A tryptophan on a β-strand, with a helix running alongside, marks the site where this nanobody meets its target, a SpoIIAA-like protein from Hymenobacteraceae. All structures and binding changes described here are computed predictions, not laboratory measurements.

Target sequence: MSGQLLYSEWVRKPARAEYREAATIVAELLRGKDIAFWIQDTGKLGRVSEEELEFVIAELLPVAAASSLTRLARISTDETNMEKFRRLAGEAKAELNDSIQVRQFRTYREAVEWIEQRL

Starting nanobody: QVQLVESGGGLVQAGGSLRLSCAASESISSLKTVGWFRQAPGPEREFVATIINEVSMKYYRNSVKGRFTISRDNAKNTVYLQMNNMKPEDTAVYYCAAGEAVFLFSESALDYWGQGTQVTVSS

Backbone model:
């Protein structure tokens, strides 16, 4: 079955090593090619350093580009994290030309409305 | 090796709640994936919710997000699925499953399965 919509959330603020390990797990899930749409709730993620976010984006972007993923909605309420992500993801995306739309939202409702839009 | 036994199923009215339990015969802390699947009348068993043990993340089928909550109690070696605001489309046999690999959708990748518990939601 292709085109599944996945929702994920952190249950608490992760330790640094746990955050990096989560990138490995996300990469494994994307290689399965079952996920077309993903809503990531980062409400409990906490403040993430630019270095850690760069590491995770660099790890995941090539895998995502080769995956079935078409839309990723990231839910965040931390303005600093949103700004860091927008800048770093935008820079990496411009270099790797891809077919994935990545957007950030403050609420689940906004995220799911965008994810469910017809193309 | 590991036996999983589900309980807590039954008949509930639409809008009601049930809590499923999955008791493991041995420690499940070494298994990477623990979760719930369900099979409605029809051919396919579908993913409902998963905890991936090492990273403090939960994954849900989107149609149950906000209504269902997966949790685990390592001291009791038990995984739970709290199901709120239930709907007739939630009617299914619910299975607990666990495995050493990280996986969400393939039944064959999970090493251990329970026998299932029937959940029926009347309209």

Numbering runs sequentially along each chain, without an antibody scheme. In the starting model, the binder's CDR2 and adjoining framework pair backbone to backbone with target Tyr7, Glu9 and Val11, around that tryptophan, Trp10. CDR3 lies toward the end of the helix. Each variant is compared with the parent sequence, the best design up to that point.

## Val55Phe

Binder Val55 rests against Glu18, Glu21, Ala22 and Ile25 of the target helix. Phenylalanine here is predicted to weaken binding and is not kept. The variant cannot be placed reliably, but the ring may be too bulky for the space valine occupies.

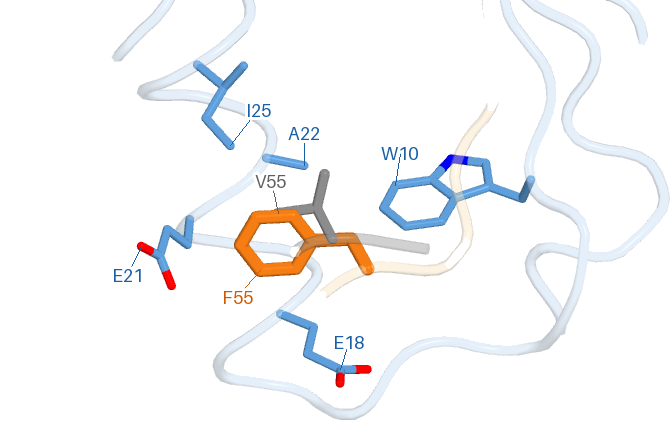
Val55Phe beside target Glu18, Glu21, Ala22 and Ile25, with the old side chain gray, the new one orange and target residues blue. In every panel, a dashed line is a polar contact in that particular model; the text follows the consensus of the predictions, so the two can differ.

## Phe105Arg

In CDR3, Phe105 touches target Gln4, Asp34 and Ile35. Predicted binding falls sharply with arginine, so the parent sequence stays. No dependable pose emerges; a possible charge pair with Asp34 seems not to repay the loss of aromatic packing.

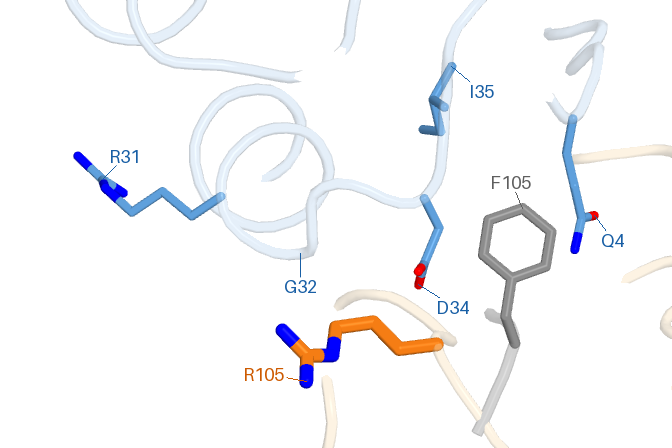
Phe105Arg overlaid on the parent pose, near target Gln4, Asp34 and Ile35.

## Val55Tyr and Val102Lys

Both binder valines face the helix, with Val102 meeting target Ile25 and Glu28. Replacing them together leaves predicted binding about unchanged, and neither substitution is retained. Tyr55 now lies against target Arg12, with a hydrogen bond involving the backbone, while Lys102 still reaches Ile25. The new contacts may offset those lost on the helix.

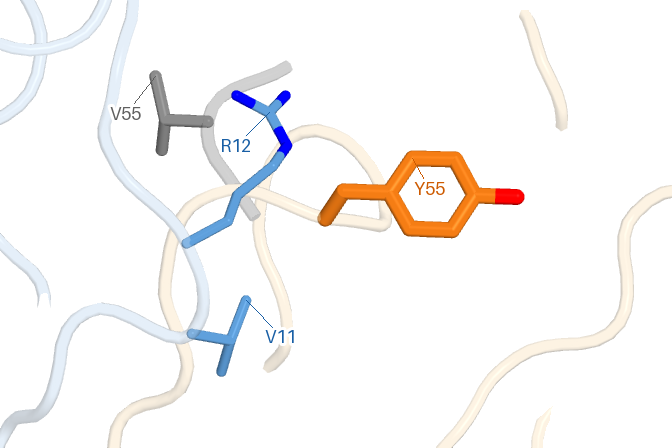
Val55Tyr near target Val11 and Arg12, with the old binder overlaid on the new pose.

## Val55Tyr

Here tyrosine alone replaces the helix-facing Val55. This is predicted to weaken binding greatly and is dropped. The pose is uncertain, as with phenylalanine, again suggesting that a ring fits poorly against the helix. Lys102 apparently compensates in the double variant, though the contacts do not show how.

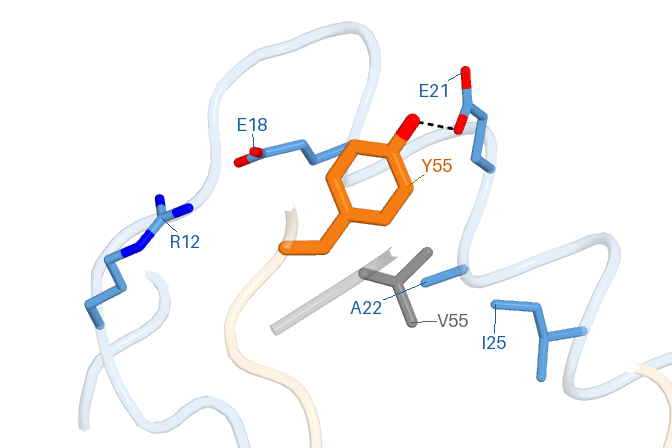
Val55Tyr among target Arg12, Glu18, Glu21, Ala22 and Ile25.

## Met57Asn and Tyr59Val

Binder Met57 leans on target Trp10, while Tyr59 spans Leu6 and Ser8 on the strand and Leu29 on the helix. The pair of substitutions brings a large predicted loss of binding and is discarded. The model finds no convincing arrangement. Both side chains become shorter, probably removing hydrophobic packing, but their effects cannot be separated.

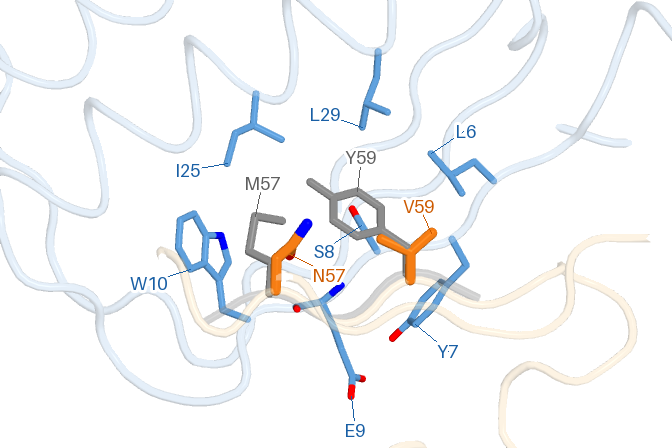
Met57Asn and Tyr59Val overlaid on the parent pose, with target Leu6, Ser8, Trp10 and Leu29.

## Glu54Asp

Binder Glu54 only grazes target Glu18 and Glu21. Shortening it by one methylene is predicted to strengthen binding greatly, and this variant becomes the parent sequence. Asp54 itself merely brushes target Arg12, but binder Asn53 gains a hydrogen bond to Glu21 and contact with Ile25, and binder Ile52 reaches Leu29. Drawing a carboxylate back from the acidic helix face plausibly lets the loop settle.

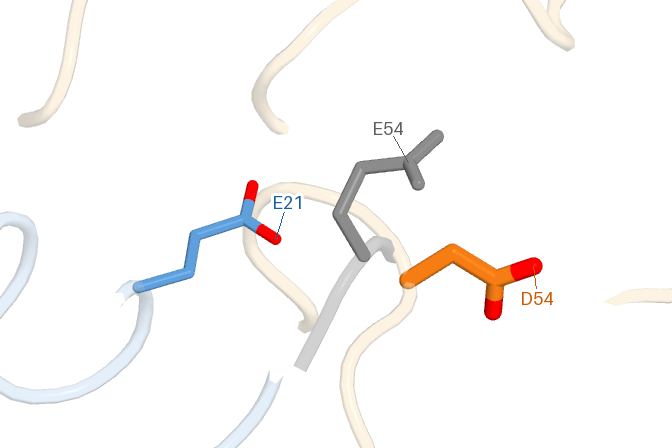
Glu54Asp with target Glu21.

## Ser56Ala and Leu104Glu

Binder Ser56 hydrogen-bonds to target Val11, Arg12 and Glu18, and Leu104 covers target Leu6 and Leu29. Modelled binding is much weaker with both replaced, so the parent sequence stands. Ala56 keeps the backbone pairing with Val11 but loses the other hydrogen bonds, and Glu104 finds no lasting partner. A carboxylate should suit two leucines poorly, although either substitution could be responsible.

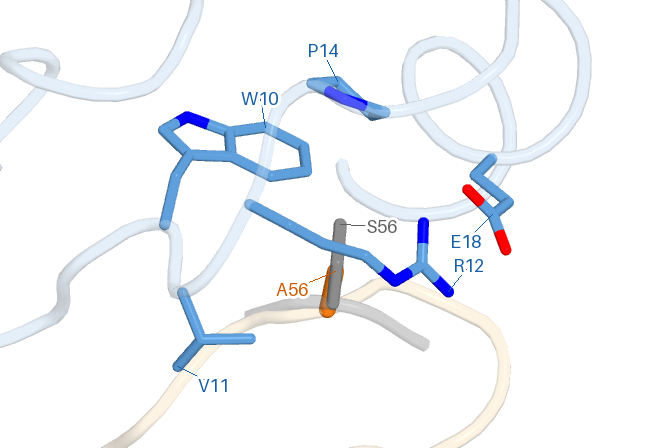
Ser56Ala with target Val11, Arg12 and Glu18.

## Asn53Ser and Tyr59Arg

Binder Asn53 engages target Glu21 and Ile25, while Tyr59 sits among Leu6, Ser8, Ile25 and Leu29. This combination is predicted to weaken binding severely and is set aside. It yields no trustworthy pose. A charge in that largely nonpolar groove could be costly, as could losing the asparagine.

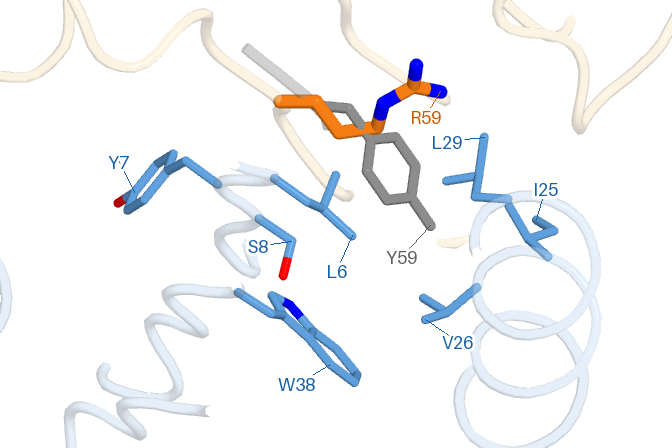
Tyr59Arg among target Leu6, Ser8, Ile25, Leu29 and Trp38.

## Asn53Ser

Serine now replaces only Asn53, the hydrogen-bond partner of target Glu21. The predicted weakening is again large, and asparagine stays. Ser53 makes no stable contact, and binder Asp54 ends up near the like-charged Glu21. Serine is probably too short to hold the loop against the helix. This also leaves the cost of Tyr59Arg unresolved.

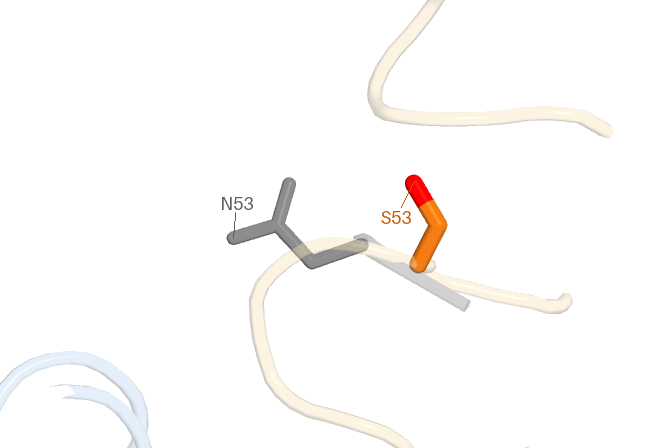
Asn53Ser with the old binder overlaid on the new pose and no target residue near enough to draw.

## Lys58Arg

Binder Lys58 pairs its backbone with target Glu9 and lies against Val11. Arginine is predicted to strengthen binding and joins Asp54 in the parent sequence. Both contacts persist, and the only addition is a close approach to the positive charge of target Arg12, so the contacts do not explain the gain.

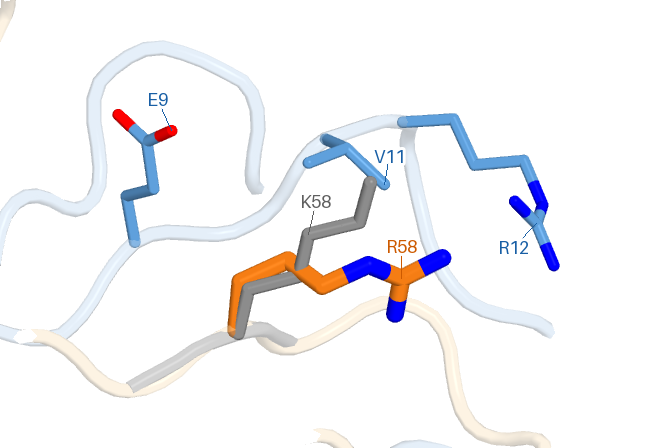
Lys58Arg beside target Glu9, Val11 and Arg12.

## Ser56Thr and Phe105Leu

These substitutions alter the serine bonded to target Val11, Arg12 and Glu18 and the ring touching Gln4, Asp34 and Ile35. Together they greatly weaken predicted binding, and neither is kept. Thr56 retains hydrogen bonds to Val11 and Glu18 and touches Trp10, whereas Leu105 has no persistent contact. Losing the ring is the likelier cause, given Phe105Arg, but it is not isolated here.

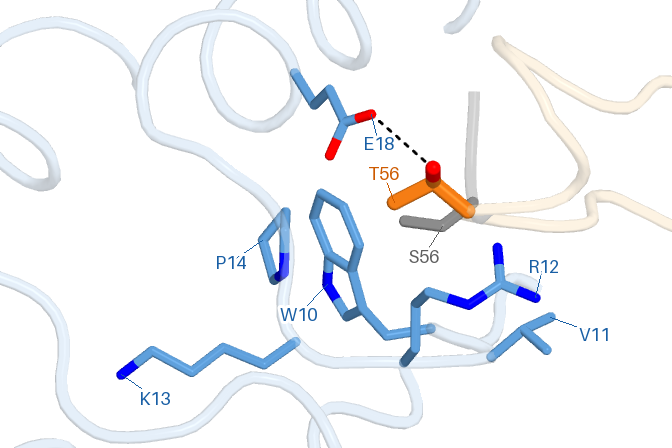
Ser56Thr with target Trp10, Val11, Arg12 and Glu18.

## Ser56Pro and Val102Arg

Proline replaces the same hydrogen-bonding serine, and arginine replaces Val102, which now touches target Glu28 and Leu29. The variant is predicted to strengthen binding, and both substitutions are carried forward. Pro56 keeps the backbone bond to Val11 and nestles among target Trp10, Arg12, Pro14 and Glu18. Arg102 has no regular partner, while binder Phe105 gains target Leu6. Proline's packing and rigidity may outweigh the lost hydrogen bonds, but the credit belongs to the pair.

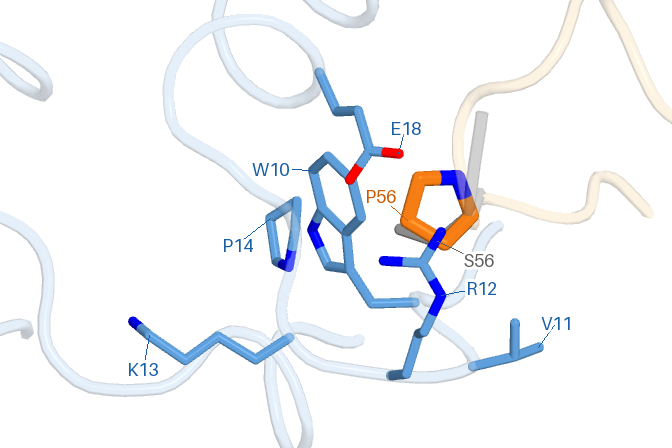
Ser56Pro among target Trp10, Val11, Arg12, Pro14 and Glu18.

## Val55Ile

In this parent sequence, Val55 contacts target Glu18, Glu21 and Ile25. Isoleucine makes no appreciable difference to predicted binding, so valine remains. Ile55 keeps those contacts and adds Ala22, suggesting that the helix face accepts an extra carbon without rewarding it.

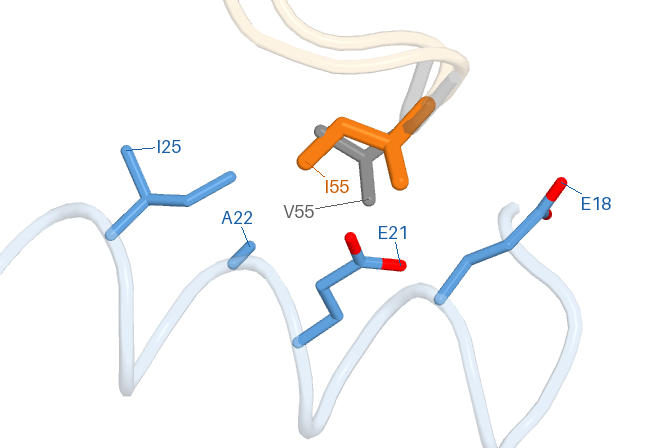
Val55Ile against target Glu18, Glu21, Ala22 and Ile25.

## Ile52Leu

Binder Ile52 bridges target Ile25 and Leu29. Its isomer leucine is predicted to weaken binding markedly and is rejected. Leu52 touches only Ile25, binder Asn53 loses its Glu21 hydrogen bond and Ile25 contact, and Asp54 approaches Glu21. Moving the branch point seems to unseat the loop, and a new salt bridge from binder Arg102 to Glu21 does not make up for it.

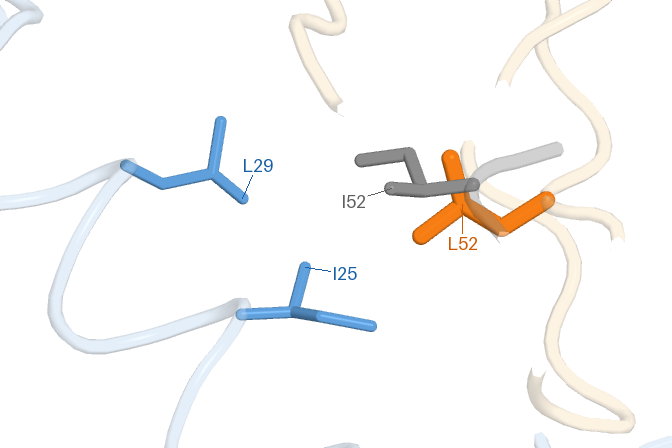
Ile52Leu with target Ile25 and Leu29.

## Arg58Met

Binder Arg58 holds the backbone bond to target Glu9 and the contact with Val11. With methionine, predicted binding is essentially level, and the parent sequence is retained. Met58 preserves both interactions, so a positive charge appears unnecessary here.

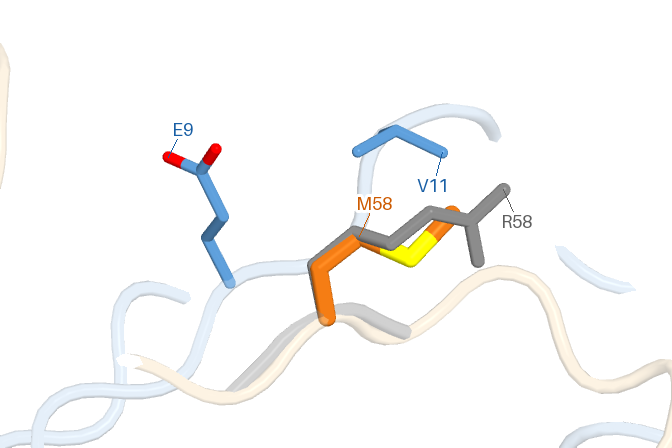
Arg58Met beside target Glu9 and Val11.

## What the target asks of a binder

The best design carries Glu54Asp, Ser56Pro, Lys58Arg and Val102Arg. Its interface is modelled with confidence, and it is predicted to bind much more strongly than the starting nanobody.

Final sequence: QVQLVESGGGLVQAGGSLRLSCAASESISSLKTVGWFRQAPGPEREFVATIINDVPMRYYRNSVKGRFTISRDNAKNTVYLQMNNMKPEDTAVYYCAAGEARFLFSESALDYWGQGTQVTVSS

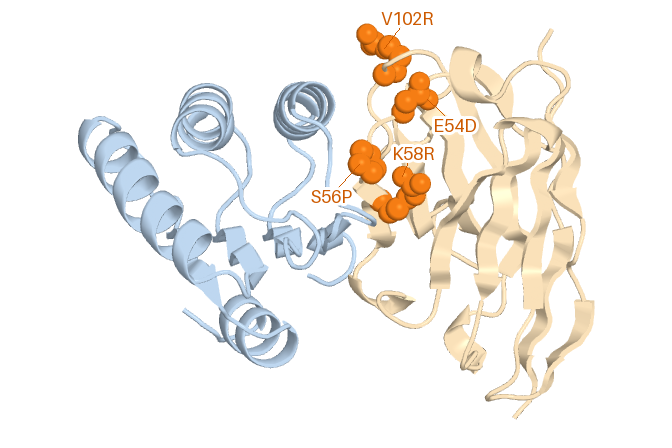
The final complex, with the target pale blue, the binder pale orange and the substituted side chains as orange spheres.

The predictions favor a binder that extends the target's sheet while covering the adjacent helix. Binder positions 56, 58, 60 and 62 pair through the backbone with target Val11, Glu9, Tyr7 and Leu5, respectively. Proline suits 56, at least alongside Arg102, and either arginine or methionine serves at 58.

Against the helix, the models prefer isoleucine over leucine at 52, asparagine at 53 to reach target Glu21, aspartate over glutamate at 54, and valine or isoleucine at 55. An aromatic ring is favored at 105, near target Leu6 and Ile35. Binder Met57, Tyr59 and Leu104 cover target Trp10 and Leu29 and look worth preserving, though they are tested only in double variants.

The predictions argue against rings at 55, a shorter side chain at 53, and charged or smaller replacements at those hydrophobic contacts. They also caution against changes that bring the acid at binder position 54 close to target Glu21.